A phenylalanine stands out in a loop of the target, a bacterial DGQHR domain-containing protein. An 86-residue minibinder is modelled with one strand along this loop, and also reaches the neighboring helices. All structures and binding outcomes here are computational estimates, not measurements.

Target: MVEEQSESKTSQKHRFTFNLIRQGKYRFYSLTLDSDLLAKICFVTTREEDPKTGFQRVLDKKRAQEIADYIDSGLGTIPNSIILSAQPEASLQLIKNGKIIEFVEKSSSFLILDGQHRVYGFSLAKSKLRVPVVIYNNLTKKEESRLFIDINTSKDLFLTNYY

Starting binder: MIKKNILEPEKFEDSDGKILTMIKIAVKDSDGKELEYNVILNEEGEILAIMPPYTNGKPIEEFVEDFNKIVKKIRKEYKDDLLKYL

Co-folded model of the target and the binder:
């Protein structure tokens, strides 16, 4: 009787405090999430790394396992943010006068813009970490693609070398 | 059939002002489901990214294996057709 109603409502919602950060036209939310939660709510994108070799891979399970082993060693630390793009299925919204971010836990909630091997490693690891996370919301597919390419190509190198 | 599944490209600029081409293609996964993928190419015709639709219900480990197979299929079977849209 009530079991059907509670099962239909089992999409879990999560609520977190955050910092809003603005950079030009972009706004993103900076917060901390558990590594095992990230493994449940994120999905991945591929990139072509080196056209000269002709070898192209989306994700390398061996690299992800090395990350998982590092986490499970008890000495692992992963300070670099996971960068996410919220999808419509996340139903991401601000509540409590814009002080709390709320979203729905689904495997389709967030596309990973950066940190794909780390999140794959989280799915393989036996232990958990709290990890820093950046979330963009309401990106168009073009904006999402541009941002993924910018983050995962030479842009970080140029920003590191410029001042 | 494969050619029927290629949708019109959209062009946009990266942060350096270089032109990128986004092409949407429908490809069947290992379960026989037809999903739409966005393939991003640079001006030289190199594939910079293959962006899946979001998926529902698959663990990341299982999704990665299926997605890697789709990436290989796209590169093997669709690359020359995608280049026509540059």
């Amino acid at each position: 009787m009530v079991e059907e109603q509670s099962e239909s409502k089992t999409s879990q919602k999560h609520r977190f405090t955050f910092n809003l950060i603005r950079q030009g036209k972009y706004r993103f939310y900076s917060l901390t999430l558990d590594s095992d939660l990230l493994a449940k709510i994120c999905f991945v994108t591929t990139r072509e790394e080196d056209p000269k070799t002709g070898f192209q891979r989306v994700l390398d399970k061996k690299r992800a396992q090395e990350i998982a082993d590092y986490i499970d060693s008890g000495l692992g630390t992963i300070p670099n943010s996971i960068i996410l793009s919220a999808q419509p299925e996340a139903s991401l919204q601000l509540i409590k006068n814009g002080k709390i971010i709320e979203f729905v836990e689904k495997s389709s909630s967030f596309l990973i813009l950066d940190g794909q091997h780390r999140v794959y490693g989280f799915s393989l690891a036996k232990s958990k970490l709290r990890v820093p996370v950046v979330i963009y919301n309401n990106l168009t597919k073009k904006e999402e693609s541009r941002l993924f390419i910018d983050i995962n190509t030479s842009k970080d190198l140029f920003l590191t070398n410029y001042y | 059939m494969i050619k029927k599944n290629i949708l019109e490209p959209e062009k946009f600029e990266d942060s350096d002002g270089k032109i990128l081409t986004m092409i949407k293609i429908a490809v069947k996964d290992s379960d026989g489901k037809e999903l739409e993928y966005n393939v991003i190419l640079n001006e030289e015709g190199e594939i910079l990214a293959i962006m899946p639709p979001y998926t529902n219900g698959k663990p990341i480990e299982e999704f990665v294996e299926d997605f890697n197979k789709i990436v290989k299929k796209i590169r093997k079977e669709y690359k020359d057709d995608l280049l026509k849209y540059l």

Each step alters the reference, the best design so far, and replacements carry forward only when a step yields a new reference. Residues belong to the binder unless marked as the target's.

## Step 1: Positions 46 and 48

Glu46 rests against target Pro51, while Leu48 touches target Ile149 and pairs backbones with target Glu48. What follows from lysine in place of Glu46 and isoleucine in place of Leu48?

Result: The pair is predicted to be tolerated, and the reference stands. Lys46 only grazes the proline, but Ile48 preserves both interactions and also leans on the glutamate.

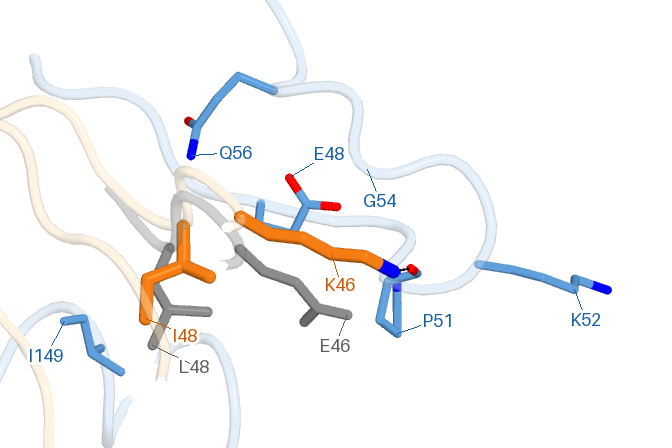
Replacements at 46 and 48 near target Glu48, Pro51 and Ile149, with old side chains gray, new ones orange and target residues blue. Throughout, dashed lines are the polar contacts of just the one model drawn; the text follows the consensus of the predictions, so the two can differ.

## Step 2: Position 50

Ile50, in the pairing strand, contacts target Thr46 and hydrogen-bonds to its backbone. How does valine in place of Ile50 fare?

Result: It ranks about level and is not kept. The packing goes but the backbone bond stays, suggesting that the extra carbon contributes little.

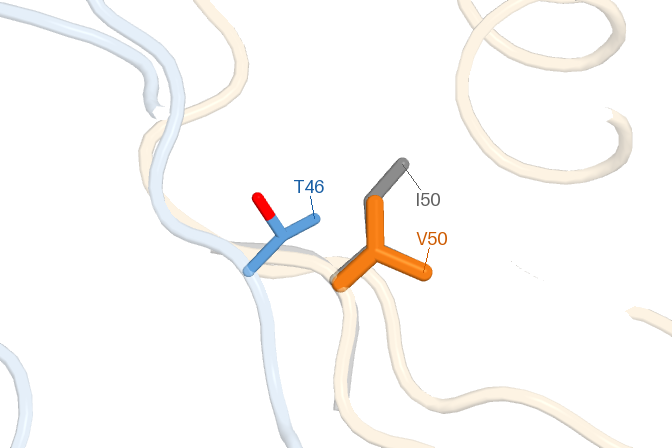
Valine in place of Ile50, beside target Thr46.

## Step 3: Position 53

Pro53 begins a loop and scarcely reaches target Phe43. What does histidine in place of Pro53 do?

Result: It is predicted to stabilize the complex greatly, giving a new reference. His53 merely brushes target Phe43 and Gln87, so its contacts do not explain the gain. Removing a rigid proline may let the loop settle differently.

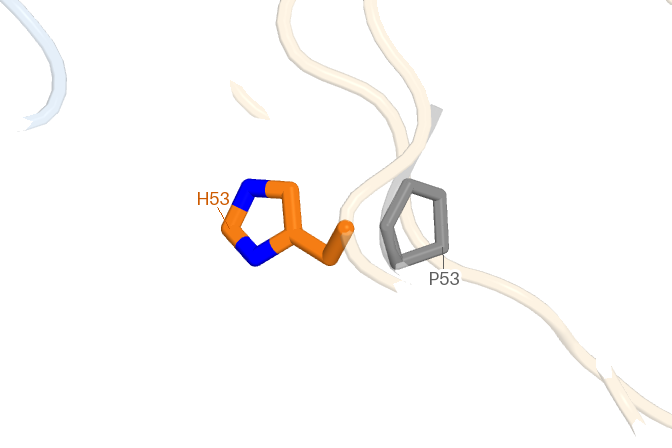
Histidine in place of Pro53, with no target residue near enough to draw.

## Step 4: Position 22

Met22, in the second strand, lies against target Lys141. What is expected of tryptophan in place of Met22?

Result: It is expected to reduce affinity. Trp22 keeps the contact and adds a hydrogen bond to target Ser145, but Thr55 loses one to target Ser107. The bulky ring may shift how the binder sits.

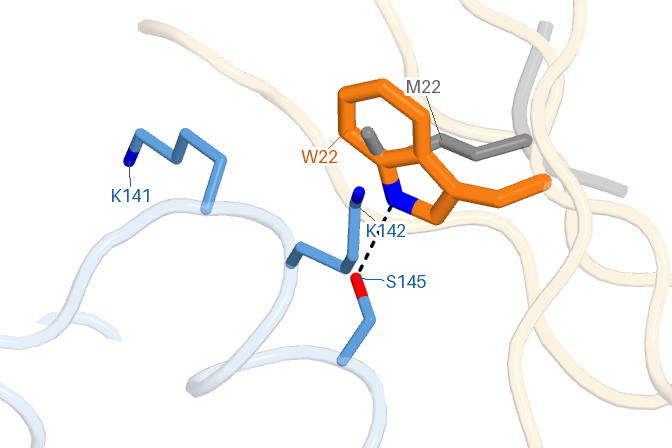
Tryptophan in place of Met22, near target Lys141, Lys142 and Ser145.

## Step 5: Positions 55 and 63

Loop residue Thr55 touches target Phe43 and hydrogen-bonds to target Ser107 and Ser108; helical Phe63 meets target Val44. How do leucine in place of Thr55 and valine in place of Phe63 rank?

Result: Far worse. Leu55 still touches the phenylalanine but loses the serine bonds, and Val63 hardly reaches its partner. Either loss could be responsible.

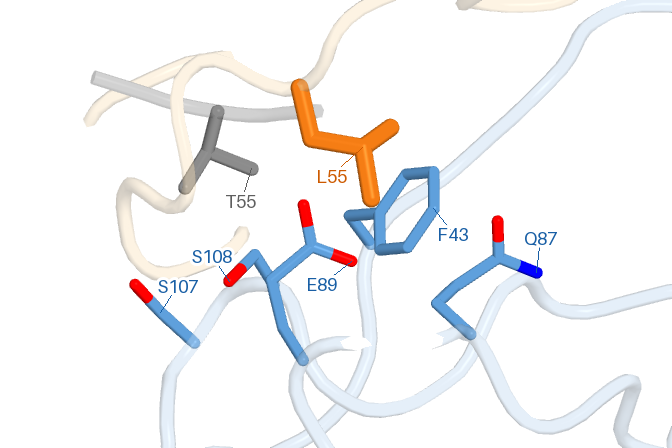
Leucine in place of Thr55, near target Phe43, Ser107 and Ser108.

## Step 6: Positions 55 and 60

Thr55 bonds to those serines, and Ile60, in the helix, contacts target Ala39, Val44 and Val119. What about asparagine in place of Thr55 and leucine in place of Ile60?

Result: The pair is predicted to be advantageous and enters the reference. Asn55 hydrogen-bonds to target Ser107, including its backbone, while Leu60 retains only target Val119. Pro52 and Tyr54 gain contacts. The amide may suit this polar loop, though neither replacement is tested alone.

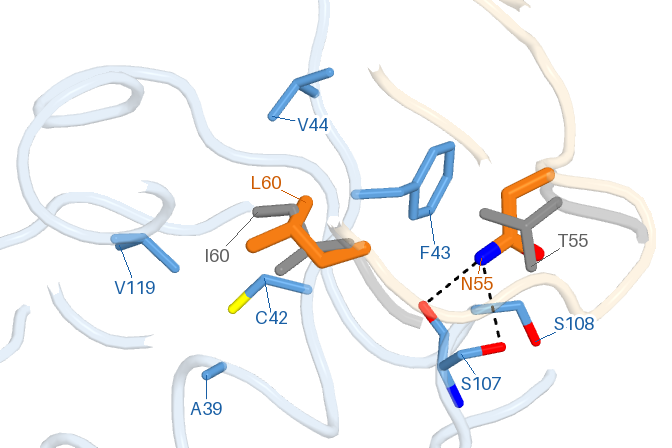
Replacements at 55 and 60, near target Phe43, Val44, Ser107 and Val119.

## Step 7: Positions 55 and 64

Asn55 bonds to target Ser107, and helical Val64 nestles among target Val44, Leu59 and Tyr120. What happens with lysine in place of Asn55 and tyrosine in place of Val64?

Result: They are predicted to destabilize the complex severely. Tyr64 keeps its neighbors and bonds to the backbone of target Gln116, but Lys55 finds no lasting partner. Lost loop bonds are a likely cause; crowding by tyrosine is also possible.

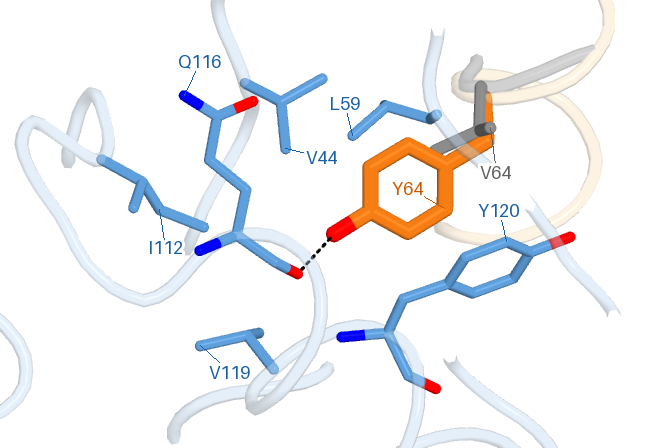
Tyrosine in place of Val64, among target Val44, Leu59, Gln116 and Tyr120.

## Step 8: Positions 50 and 55

Ile50 bonds through its backbone to target Thr45 and Thr46, and Asn55 engages target Phe43, Ser107 and Ser108. How do methionine in place of Ile50 and lysine in place of Asn55 compare?

Result: The design is far inferior by the score. Met50 preserves the backbone bonds, whereas Lys55 only skims target Glu89 and Ser108. Being shared with the previous step, lysine is the likelier cause.

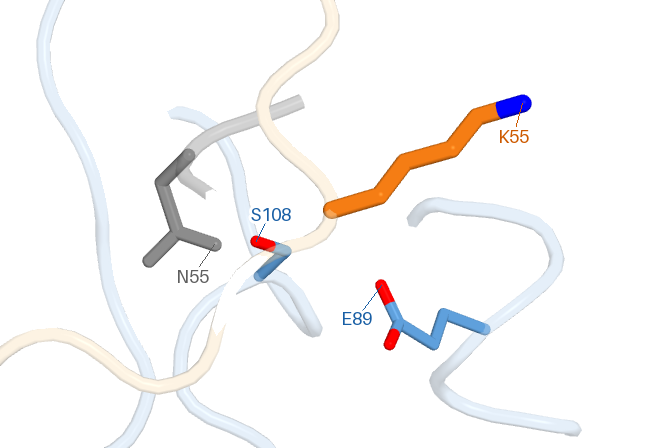
Lysine in place of Asn55 near target Glu89 and Ser108, with the old binder overlaid on the new pose.

## Step 9: Positions 47 and 51

Loop residue Ile47 touches target Glu48, and strand residue Met51 reaches target Thr45, Glu144, Ser145 and Phe148. What comes of histidine in place of Ile47 and leucine in place of Met51?

Result: The ranking hardly moves, and neither is kept. His47 largely leaves the glutamate, and Leu51 holds only the threonine and serine. A shorter hydrophobic side chain apparently suffices at 51.

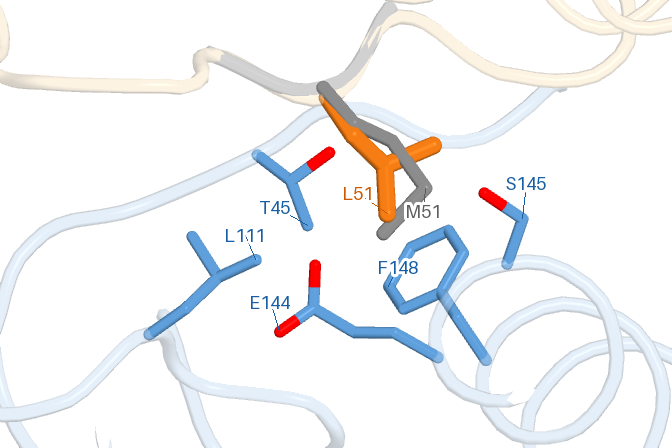
Leucine in place of Met51, near target Thr45, Ser145 and Phe148.

## Step 10: Positions 14, 50, 54 and 63

Asp14 grazes target Arg146 and Asp150, Ile50 pairs with target Thr46, Tyr54 touches target Glu89 and Ser108, and Phe63 covers target Phe43 and Val44. What follows from alanine in place of Asp14, threonine in place of Ile50, phenylalanine in place of Tyr54 and glutamine in place of Phe63?

Result: The set is predicted to be very damaging. Thr50 gains a hydrogen bond to target Gln56 and Ala14 stays peripheral, but Phe54 loosens and Gln63 loses target Val44. Reduced hydrophobic packing may matter, though the effects cannot be separated here.

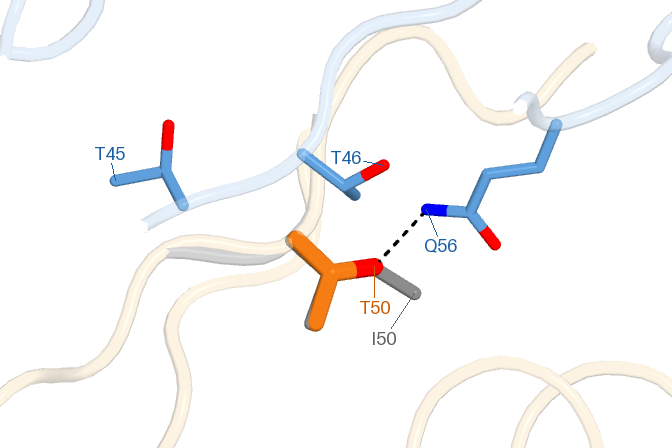
Threonine in place of Ile50, near target Thr45, Thr46 and Gln56.

## Step 11: Position 54

Loop residue Tyr54 lies against target Glu89 and Ser108. How does serine in place of Tyr54 fare?

Result: It is predicted to be tolerated, leaving the reference unchanged. Ser54 makes only glancing contacts, so the ring seems dispensable.

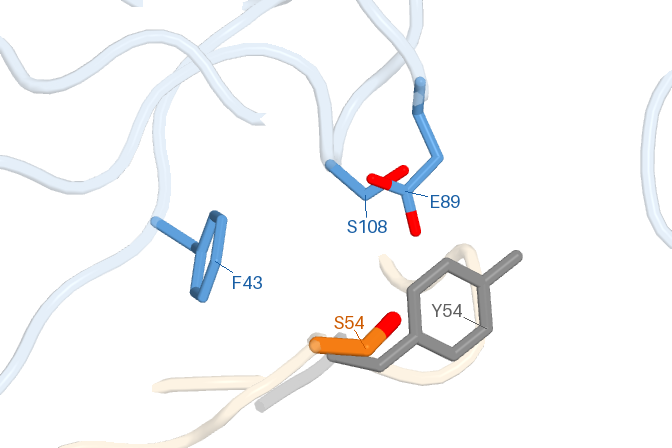
Serine in place of Tyr54, near target Phe43, Glu89 and Ser108.

## Step 12: Positions 56 and 60

Asn56, in the loop, has no consistent partner, and Leu60 meets target Val119. What about aspartate in place of Asn56 and phenylalanine in place of Leu60?

Result: This design ranks worse. Phe60 adds target Cys42, Val44, Ile112 and Tyr120, yet Tyr54 loses its packing and Asn55 a bond to target Ser107. The larger ring or the new charge may disturb the loop.

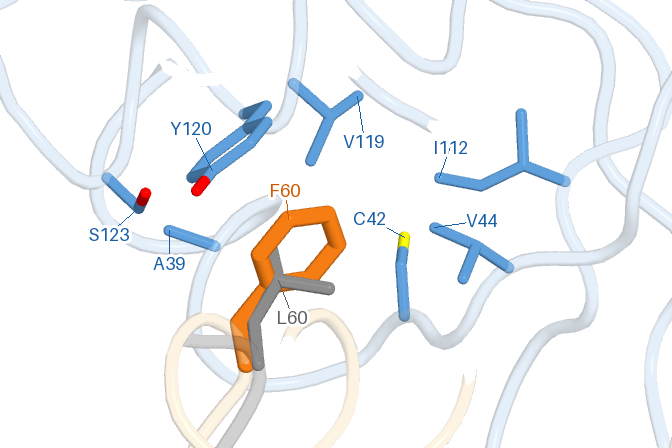
Phenylalanine in place of Leu60, among target Cys42, Val44, Ile112, Val119 and Tyr120.

## Step 13: Positions 15, 18, 38 and 48

Ser15 hydrogen-bonds to target Asp150, Leu48 touches target Ile149, and strand residues Lys18 and Asn38 make little or no contact. What happens with alanine in place of Ser15, arginine in place of Lys18, aspartate in place of Asn38 and asparagine in place of Leu48?

Result: Together they are expected to enhance affinity, and all join the reference. Ala15 rests on the aspartate and keeps its backbone bond, Asn48 still pairs with target Glu48, and Arg18 stays clear. These contacts do not explain the gain, although Asp38 might attract nearby target Lys141.

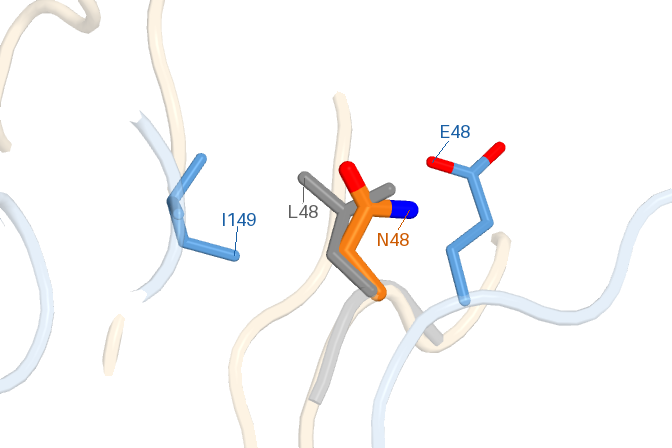
Asparagine in place of Leu48, near target Glu48 and Ile149.

## Step 14: Position 63

Phe63 covers target Phe43 and Val44. What does glutamine in place of Phe63 do alone?

Result: It is predicted to destabilize the complex greatly. Gln63 keeps the phenylalanine but loses the valine, and loop contacts at 54 and 55 dwindle. This hydrophobic patch probably needs a large nonpolar partner, which also fits steps 5 and 10.

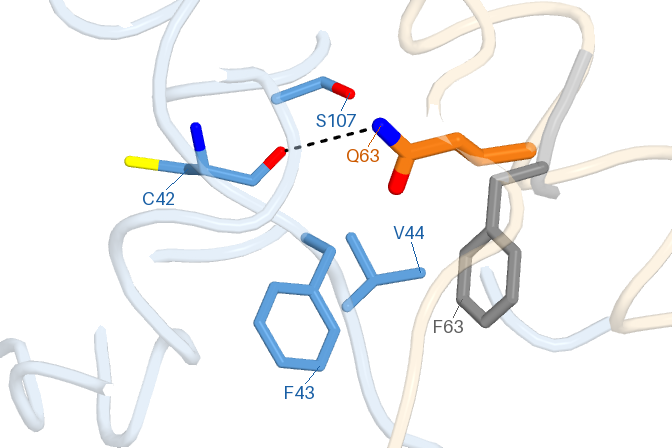
Glutamine in place of Phe63, near target Phe43 and Val44.

## Step 15: Position 12

Phe12, in the first strand, lies across target Lys142, Ser145 and Arg146. How does serine in place of Phe12 compare?

Result: By the score, it is far inferior. Ser12 reaches only the lysine, which loses its salt bridge to Glu10. The ring likely covers the nonpolar stems of the lysine and arginine as serine cannot.

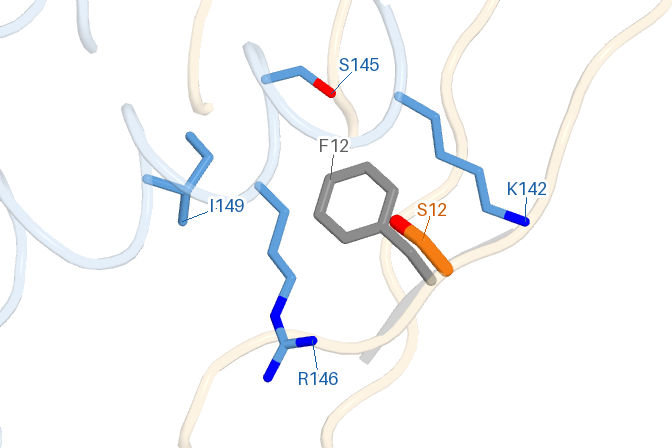
Serine in place of Phe12, near target Lys142, Ser145 and Arg146.

## Step 16: Positions 13, 46, 50 and 51

Glu13 and Glu46 make little or no contact, Ile50 pairs with target Thr46, and Met51 touches target Thr45, Glu144 and Phe148. What comes of leucine in place of Glu13, glutamine in place of Glu46, proline in place of Ile50 and arginine in place of Met51?

Result: The design ranks far worse and cannot be placed reliably on the target, so its contacts are unknown. Proline lacks a backbone amide hydrogen and may break the pairing, while arginine may bury a charge.

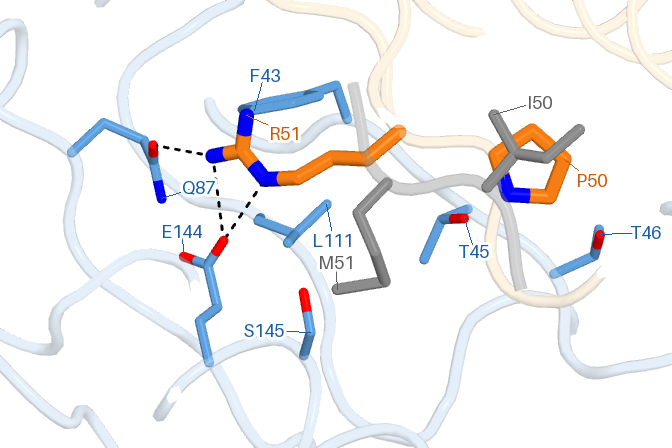
Replacements at 50 and 51, with target Thr45, Thr46 and Glu144.

## Step 17: Position 11

Lys11, in the first strand, just brushes target Lys142. What is expected of serine in place of Lys11?

Result: Predicted affinity is essentially unchanged, and the reference stands. Ser11 is equally peripheral, which probably explains the indifference.

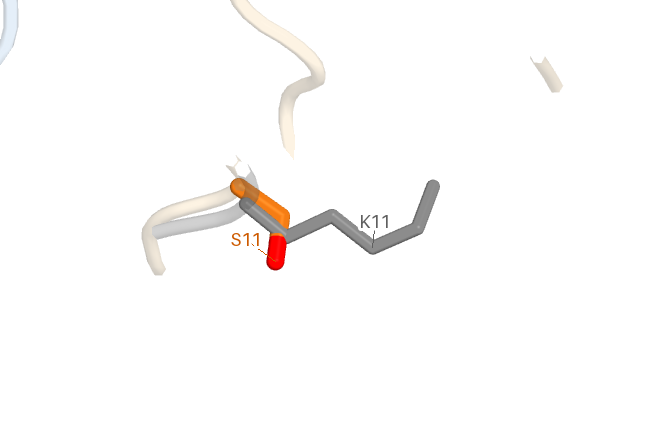
Serine in place of Lys11, with no target residue near enough to draw.

## What this target wants

The best design comes from step 13 and ranks far better than the start, with a confidently predicted interface. It carries Ala15, Arg18, Asp38, Asn48, His53, Asn55 and Leu60.

Final binder: MIKKNILEPEKFEDADGRILTMIKIAVKDSDGKELEYDVILNEEGEINAIMPHYNNGKPLEEFVEDFNKIVKKIRKEYKDDLLKYL

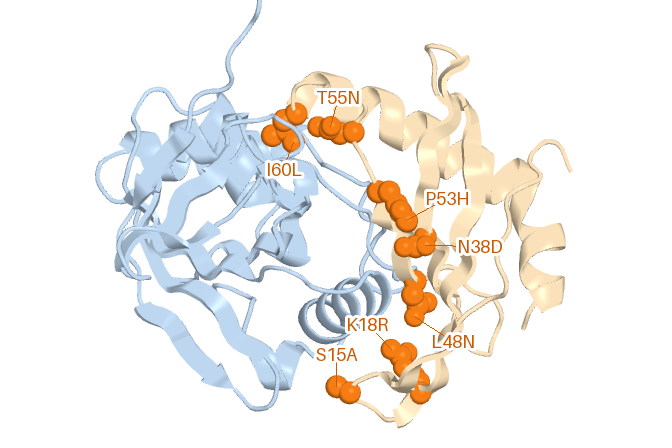
The final complex, with the target pale blue, the binder pale orange and replaced side chains as orange spheres.

The predictions favor a strand whose backbone at 48 and 50 pairs with target Glu48 and Thr46, with some freedom in its side chains and methionine or leucine at 51. They favor phenylalanine at 12, across target Lys142 and Arg146, and at 63, over target Phe43 and Val44. In the loop they prefer histidine to proline at 53, and a compact hydrogen-bonding residue at 55 facing target Ser107.

They argue against smaller polar residues at 12 or 63 and against tryptophan at 22. Less certainly, because these came with other replacements, they disfavor leucine or lysine at 55, aromatics at 60 or 64, proline at 50 and arginine at 51.